User: What chemical problem does this site on the histidine triad nucleotide-binding protein from Chloroflexota pose for a nanobody?

The target sequence is: MEKSCVFCSIVADEEKSEIIGRGDGCIAIKDLFPVAKIHILIIPREHLLYLSDLDKQNMFVVKCMYELAVEIAKGYGLDQSGYRLVINQKDHAGQQVPHLHLHLIGGETLGVMA

The starting nanobody is: QVQLVESGGGLVQAGGSLRLSCAASGSISSNNFTGWYRQAPGKQRELVATISSRGLTLYADSVKGRFTISRDNAKNTVYLQMNSLKPEDTAVYYCRHRDFGSRGSLTYWGQGTQVTVSS

A model of the two together, with the target as the first chain:
Amino acid sequence: MEKSCVFCSIVADEEKSEIIGRGDGCIAIKDLFPVAKIHILIIPREHLLYLSDLDKQNMFVVKCMYELAVEIAKGYGLDQSGYRLVINQKDHAGQQVPHLHLHLIGGETLGVMA
Amino acid sequence: QVQLVESGGGLVQAGGSLRLSCAASGSISSNNFTGWYRQAPGKQRELVATISSRGLTLYADSVKGRFTISRDNAKNTVYLQMNSLKPEDTAVYYCRHRDFGSRGSLTYWGQGTQVTVSS
Repeated sequence: MEKSCVFCSIVADEEKSEIIGRGDGCIAIKDLFPVAKIHILIIPREHLLYLSDLDKQNMFVVKCMYELAVEIAKGYGLDQSGYRLVINQKDHAGQQVPHLHLHLIGGETLGVMA
Repeated sequence: QVQLVESGGGLVQAGGSLRLSCAASGSISSNNFTGWYRQAPGKQRELVATISSRGLTLYADSVKGRFTISRDNAKNTVYLQMNSLKPEDTAVYYCRHRDFGSRGSLTYWGQGTQVTVSS
């Protein structure tokens, strides 16, 4: 746990946060500043910074994030209307929280990719 | 094929409670969602709550904290407990079942149940 990390703080006390879903190694929450009608963040419980830090021991968190994203997308009907999954890495992608997280975005027509 | 049987609607005063049920029968996959959408007069049908076969629950913001969705897997039945009802909850509530099988996904709708909340 990294005490200065906002996502680690949420993971440390999940009972005090609005958790949309849970998987084996990850949780889902709403983005506080959504860019679309549905904007969900899916976050490993472990404090991992970047995809490049993954190895065989922790790759299961990616499986968790994608499985949970797909289930949540089905629950919102985004599998029918469409959605985007985004993992921003570092400055050029605009990563603002130094804790790996996957964006699930949909519920309306989305803007351009870049 | 999946068949849906809905029950539990009616007229209730504001602040009251109702419990909707939706029983599914037929060829039900192990990967499904069952829940409710509602449609008020002049409005589009909107998600109220849904629950996956694995227990993931999703709620519309307008009902969170007041409504609770649950399932009884032995009966293939999903329940919506609606507490602290408001006139704004007045709508036709449609059970929706989505079944995700090896041959793709299928969507089934119930006939709809009127819920009327008087002030």

Model: The site is largely helical and mixes charged side chains with nonpolar surface, so a binder has to cover it without leaving charges stranded away from water. The target's Glu71, Lys74 and Asp79 lie around Gly75, which has no side chain, and the aromatic Tyr76. All the structures and binding outcomes here are computed, not measured.

Numbering runs sequentially along each chain, not by an antibody scheme. The binder's Phe33 in CDR1 and Thr50, Ser52, Arg54, Leu56 and Leu58 in CDR2 face the target between Glu71 and Tyr76. In CDR3, Arg98 pairs with the target's Asp79, and Phe100 rests on its Lys74. The framework's Asp61 and Lys64 pair with the target's Lys30 and Glu18, respectively.

User: Suppose the first swap in the binder is leucine 56 to methionine. What happens to binding?

Model: Predicted binding drops sharply. In CDR2, Leu56 lies against the target's Glu71. Methionine keeps that contact and reaches Ile72 too, but the binder shifts its pose. The longer, unbranched chain may fit only by disturbing the rest of the interface. The starting design remains the running best.

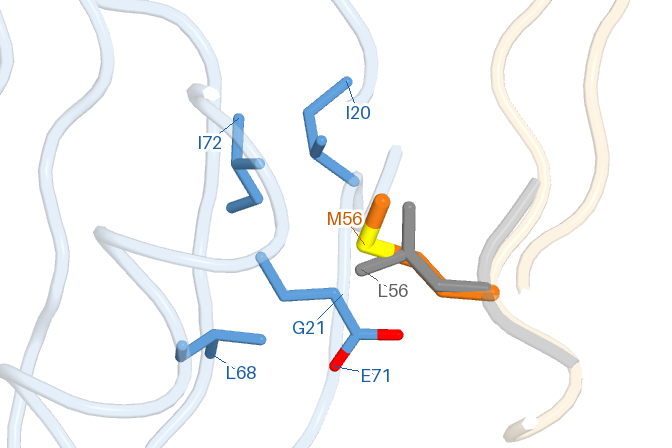
Leucine 56 to methionine near the target's Leu68, Glu71 and Ile72, with the old side chain gray, the new one orange and target residues blue. Only one of the repeated predictions is pictured each time, with dashes for its possible hydrogen bonds; the text goes by what most predictions agree on, which may be fewer bonds.

User: Does arginine 54 to lysine weaken the interaction?

Model: No, the modelled interaction is essentially unaffected. Arg54 in CDR2 forms a salt bridge with the target's Glu71, and lysine preserves it while also resting against that residue. Either positive side chain seems to serve, and arginine stays.

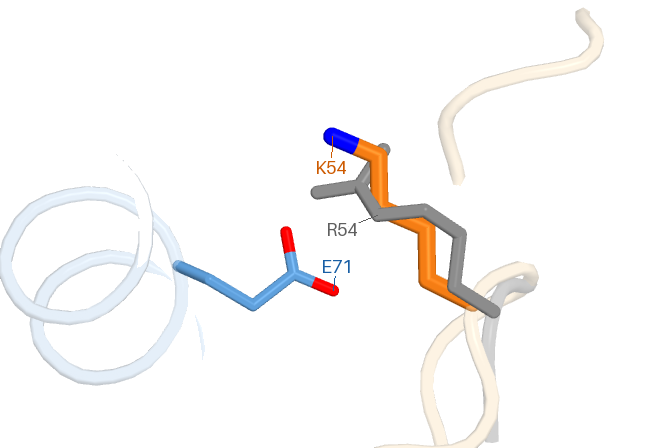
Arginine 54 to lysine, shown with the target's Glu71.

User: Say we engineer in leucine 58 to arginine. Gain, loss, or no real change?

Model: A large predicted loss. Leu58 in CDR2 covers the target's Gly75 and Tyr76, whereas the arginine variant has no reliable docked arrangement. A long, charged side chain probably suits this nonpolar patch poorly. Leucine is retained.

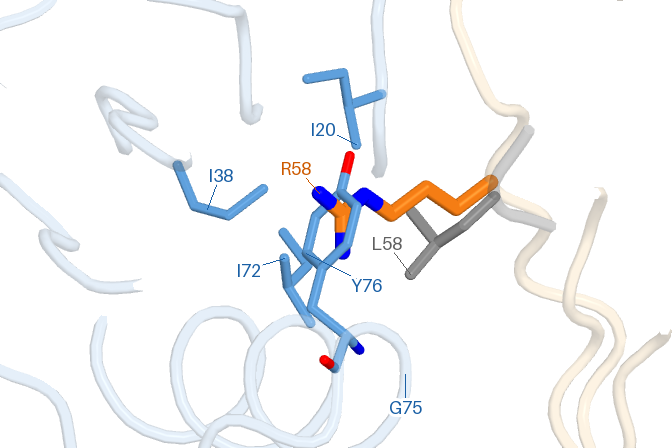
Leucine 58 to arginine, overlaid on the earlier design's pose near the target's Ile72, Gly75 and Tyr76.

User: What happens if I introduce serine 52 to aspartate?

Model: Binding is expected to fall steeply. Ser52 in CDR2 hydrogen-bonds to the target's Glu71, and with aspartate no convincing complex emerges. The likely cause is that a small hydroxyl donor gives way to a negative charge facing another negative charge. Serine stays.

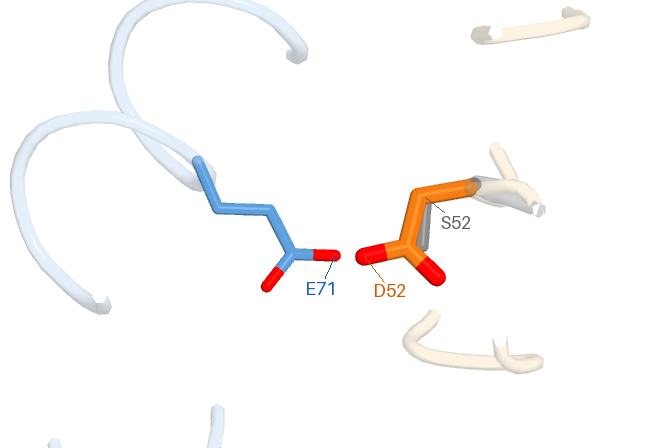
Serine 52 to aspartate, overlaid on the earlier design's pose beside the target's Glu71.

User: Does phenylalanine 33 to leucine weaken the interaction?

Model: Yes, the predicted interaction is much weaker. The CDR1 ring spreads across the target's Glu71, Lys74 and Gly75, and the leucine variant's placement is uncertain. A glycine leaves the helix surface open to a flat ring, so being hydrophobic may not be enough here. The swap is dropped.

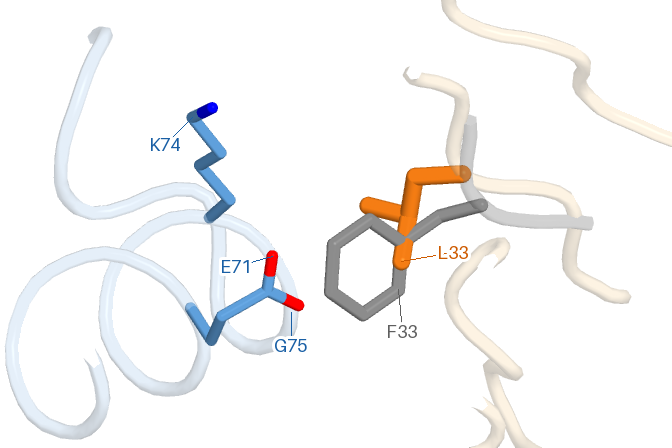
Leucine in place of phenylalanine 33, with the target's Glu71, Lys74 and Gly75.

User: And phenylalanine 33 to glutamate: gain, loss, or no real change?

Model: A large computed loss, again without a dependable pose. Glutamate could in principle pair with the target's Lys74, but it gives up the ring over Gly75 and brings negative charge near Glu71. Since leucine also does badly, the missing ring is the simplest shared explanation. Phenylalanine remains.

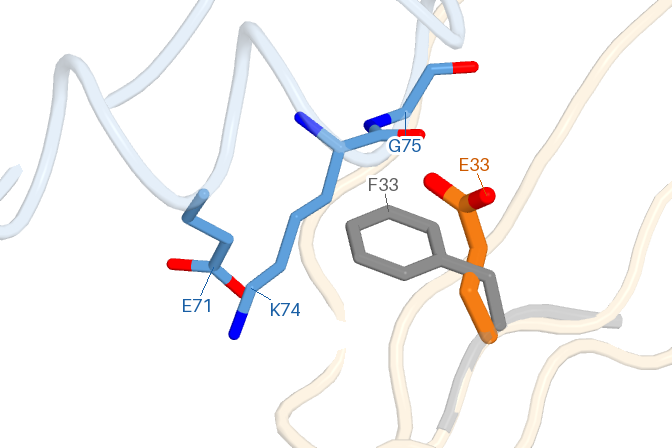
Phenylalanine 33 to glutamate, overlaid on the earlier design's pose with the target's Glu71, Lys74 and Gly75.

User: Suppose I introduce leucine 58 to isoleucine. What happens to binding?

Model: Predicted binding increases. Isoleucine sits on the target's Gly75 and Tyr76 just as leucine does, so the contacts alone do not explain the gain. Unlike arginine, it keeps the patch nonpolar, and branching closer to the backbone may give a snugger fit. The Ile58 design becomes the running best.

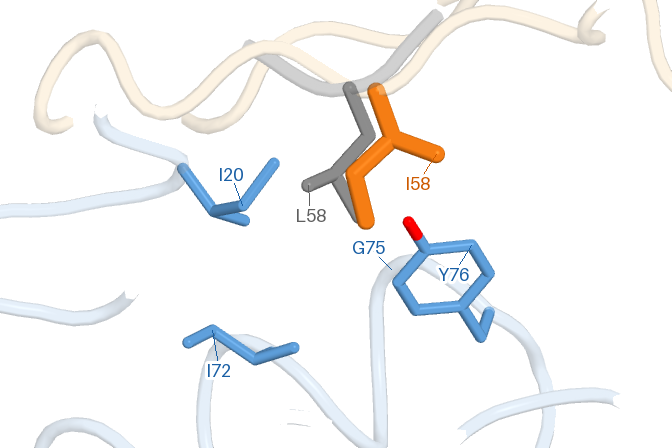
Leucine 58 to isoleucine among the target's Ile20, Ile72, Gly75 and Tyr76.

User: With Ile58 in place, does serine 52 to aspartate weaken the interaction?

Model: Yes, it weakens the modelled interaction severely. Serine's hydrogen bond to the target's Glu71 is given up, and once more the binder finds no trustworthy position. Isoleucine at 58 apparently cannot offset the opposed charges. Ser52 is kept.

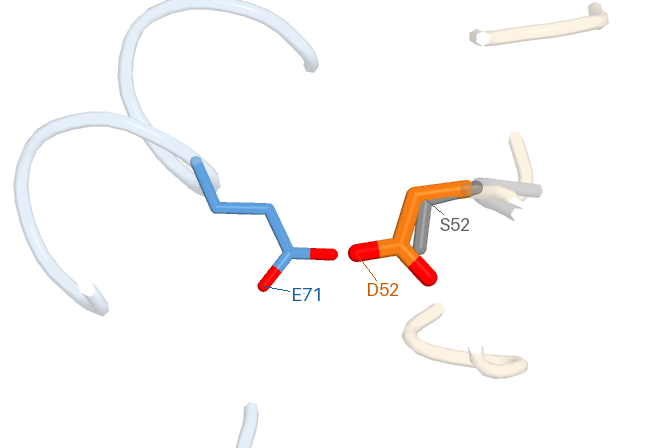
Serine 52 to aspartate, overlaid on the Ile58 design's pose beside the target's Glu71.

User: Say we engineer in threonine 107 to aspartate. Gain, loss, or no real change?

Model: A predicted gain. Thr107 in CDR3 has no consistent contact with the target, and aspartate only grazes the target's Gln80. Meanwhile, the binder's Arg98 gains a hydrogen bond to the backbone of the target's Lys74. The benefit may therefore be indirect, through how the loop sits. The running best now carries Ile58 and Asp107.

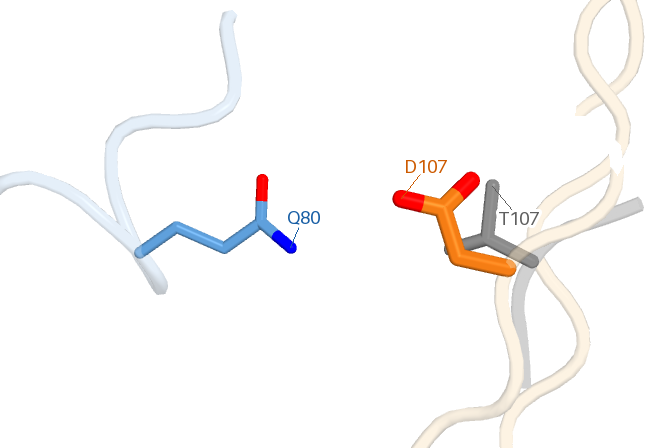
Threonine 107 to aspartate, shown with the target's Gln80.

User: What happens to binding with phenylalanine 33 to tryptophan?

Model: Computed binding stays put. The larger ring still covers the target's Glu71, Lys74 and Gly75, and adds a hydrogen bond to the Glu71 backbone. The binder's Arg54 now rests on Glu71 and bonds to the backbone of the target's Arg22, while Leu56 meets the target's Gly21. However, Arg98 loses its bond to the Lys74 backbone. These changes may cancel out, and Phe33 stays.

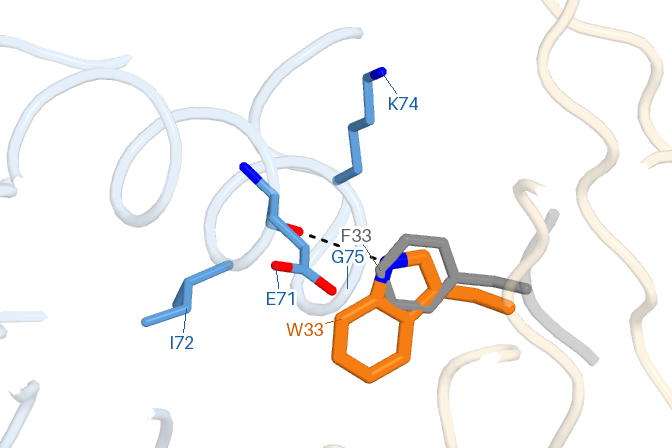
Phenylalanine 33 to tryptophan near the target's Glu71, Ile72, Lys74 and Gly75.

User: Does leucine 56 to isoleucine weaken the interaction?

Model: Yes, the predicted interaction weakens. Isoleucine still lies against the target's Glu71, and the binder's Arg54 gains packing there, so no lost contact accounts for it. Taken with methionine, this suggests that the position prefers leucine's particular shape. Leu56 remains.

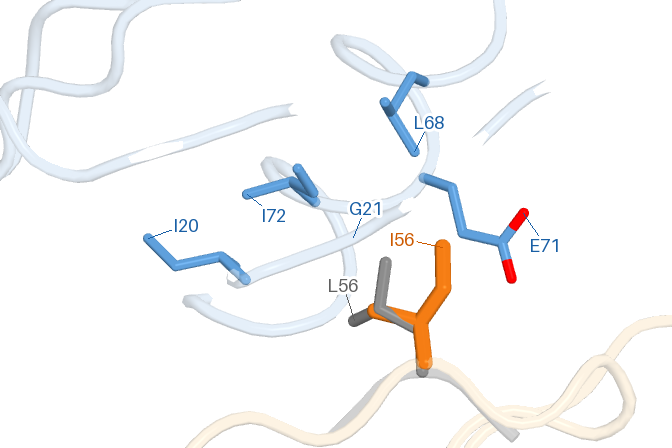
Leucine 56 to isoleucine near the target's Gly21, Leu68, Glu71 and Ile72.

User: Say we make the swap phenylalanine 100 to glutamine. Gain, loss, or no real change?

Model: A large modelled loss. Phe100 in CDR3 leans on the target's Lys74. Glutamine trades that packing for a hydrogen bond to the same residue, and the binder's Arg54 gains one to the backbone of the target's Arg22. Lysine has a long hydrocarbon stem, and covering it is probably worth more than polar bonds that compete with water. The swap is not kept.

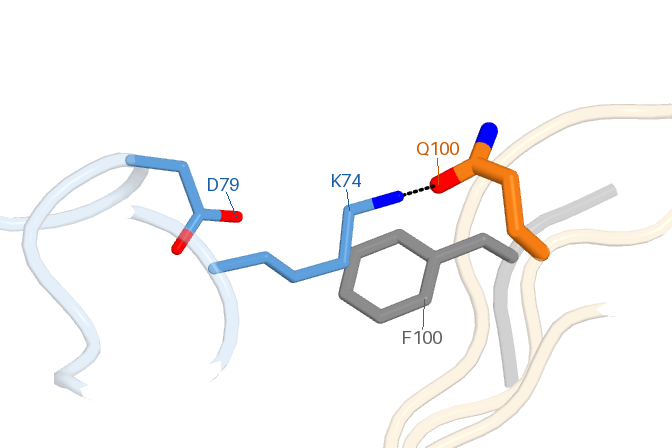
Phenylalanine 100 to glutamine, with the target's Lys74 and Asp79.

User: What happens if I introduce phenylalanine 100 to methionine instead?

Model: Predicted binding decreases, though less than with glutamine. Methionine preserves packing on the target's Lys74, and the binder's Asp107 gains a hydrogen bond to the target's Gln80. The ordering suggests that nonpolar cover helps and a ring provides it best, perhaps also by attracting the lysine's charge to its face. Phe100 stays.

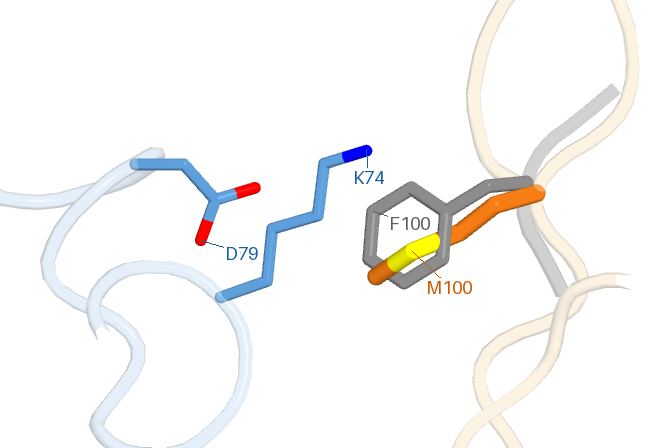
Phenylalanine 100 to methionine, with the target's Lys74 and Asp79.

User: Does serine 52 to lysine weaken the interaction?

Model: Yes, the computed interaction is far weaker. Lysine replaces serine's hydrogen bond with packing and a salt bridge to the target's Glu71, and the binder's Asp107 bonds to the target's Gln80. But the binder's Phe33 and Arg54 lose their hold on Glu71, and Arg98 loses its bond to the target's Lys74 backbone. Lysine seems to crowd out its neighbors. With both charges faring badly, a small neutral residue looks preferable, and serine remains.

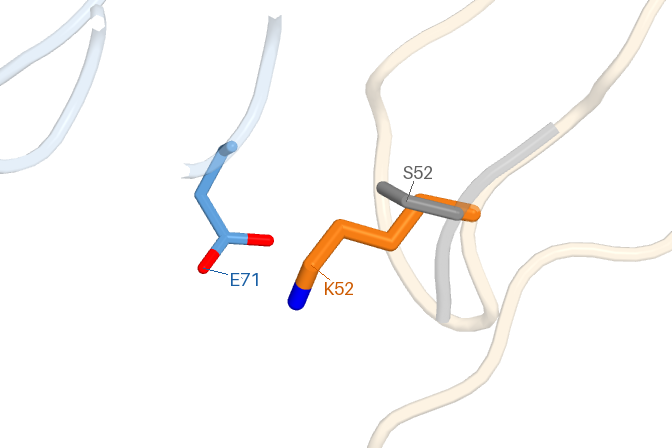
Serine 52 to lysine, shown with the target's Glu71.

User: Say we engineer in asparagine 31 to tyrosine. Gain, loss, or no real change?

Model: No real change is predicted. Asn31 in CDR1 only brushes the target's Lys74, whereas tyrosine settles against it, and the binder's Asp107 bonds to the target's Gln80. The extra cover may add little because the binder's Phe33 and Phe100 already flank that lysine. Asparagine stays.

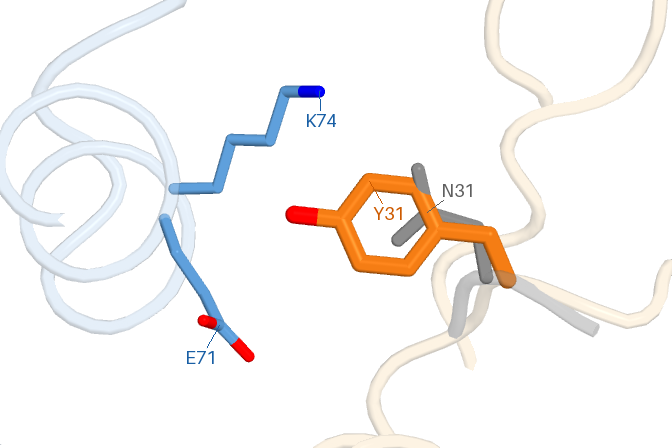
Asparagine 31 to tyrosine near the target's Glu71 and Lys74.

User: Suppose I introduce aspartate 107 to serine. What happens to binding?

Model: Modelled binding holds about level. Aspartate's light touch on the target's Gln80 disappears, and serine makes no lasting contact. The earlier gain therefore seems to need neither that touch nor a negative charge. Removing threonine's branched side chain may be what helps, though the contacts cannot establish it. Asp107 is retained.

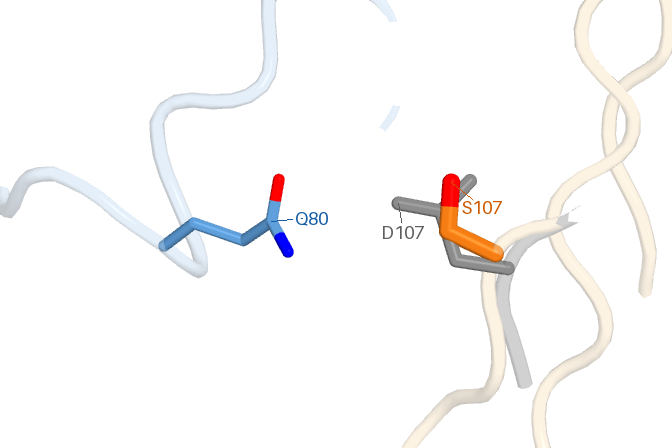
Aspartate 107 to serine, shown with the target's Gln80.

User: Does phenylalanine 33 to tyrosine weaken the interaction?

Model: No, the predicted interaction is essentially unaffected. Tyrosine keeps the ring over the target's Glu71, Lys74 and Gly75 and adds a hydrogen bond to the Glu71 backbone. As with tryptophan, the ring appears to matter while the extra bond brings no net benefit. Phe33 stays.

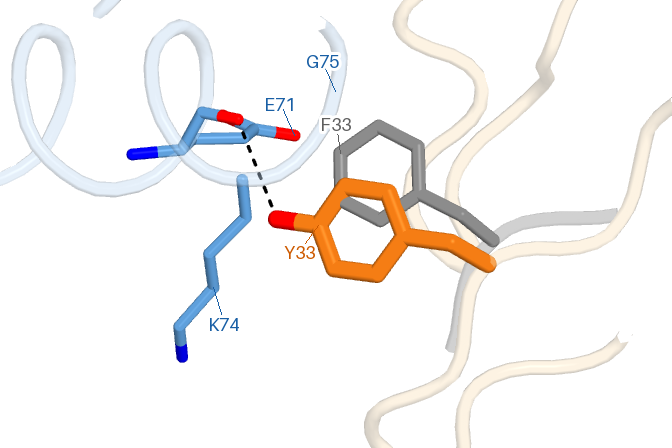
Phenylalanine 33 to tyrosine, with the target's Glu71, Lys74 and Gly75.

User: Which design comes out best overall?

Model: The one combining leucine 58 to isoleucine with threonine 107 to aspartate. It is predicted to bind better than the start, with moderate confidence in the modelled interface. In that model the binder's Arg96 also hydrogen-bonds to the target's Gln80, while its Lys64 still touches the target's Glu18 but no longer forms a salt bridge.

Its sequence is: QVQLVESGGGLVQAGGSLRLSCAASGSISSNNFTGWYRQAPGKQRELVATISSRGLTIYADSVKGRFTISRDNAKNTVYLQMNSLKPEDTAVYYCRHRDFGSRGSLDYWGQGTQVTVSS

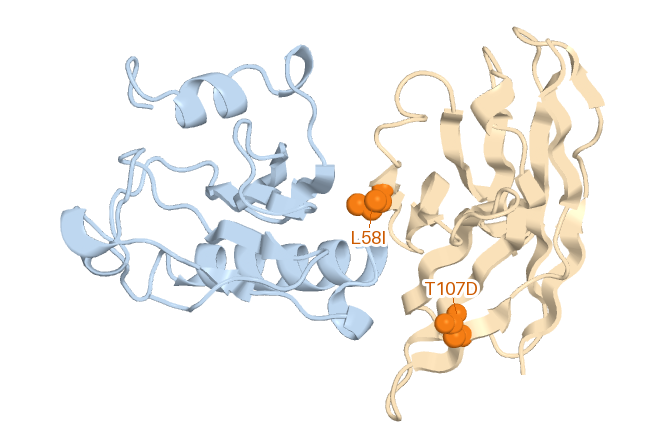
The whole final complex, with the target pale blue, the binder pale orange and the side chains that differ from the start as orange spheres.

User: So what does this target want from a binder?

Model: The predictions favor close-fitting cover of its helix. That means an aromatic ring at binder position 33 over the target's Gly75, phenylalanine at 100 against Lys74, isoleucine at 58 on Gly75 and Tyr76, and leucine at 56 against Glu71. They also favor serving Glu71 with a small, neutral serine at 52 and either arginine or lysine at 54. The binder's Arg98 pairs with the target's Asp79 throughout the starting and final models, though no step tests it. Aspartate or serine is preferred to threonine at 107, and 31 tolerates tyrosine.

The predictions argue against charge at 52 or 58, giving up the ring at 33 or 100, and treating similar hydrophobic side chains as interchangeable. Here an added hydrogen bond or salt bridge is no promise of better predicted binding, especially when it displaces existing packing.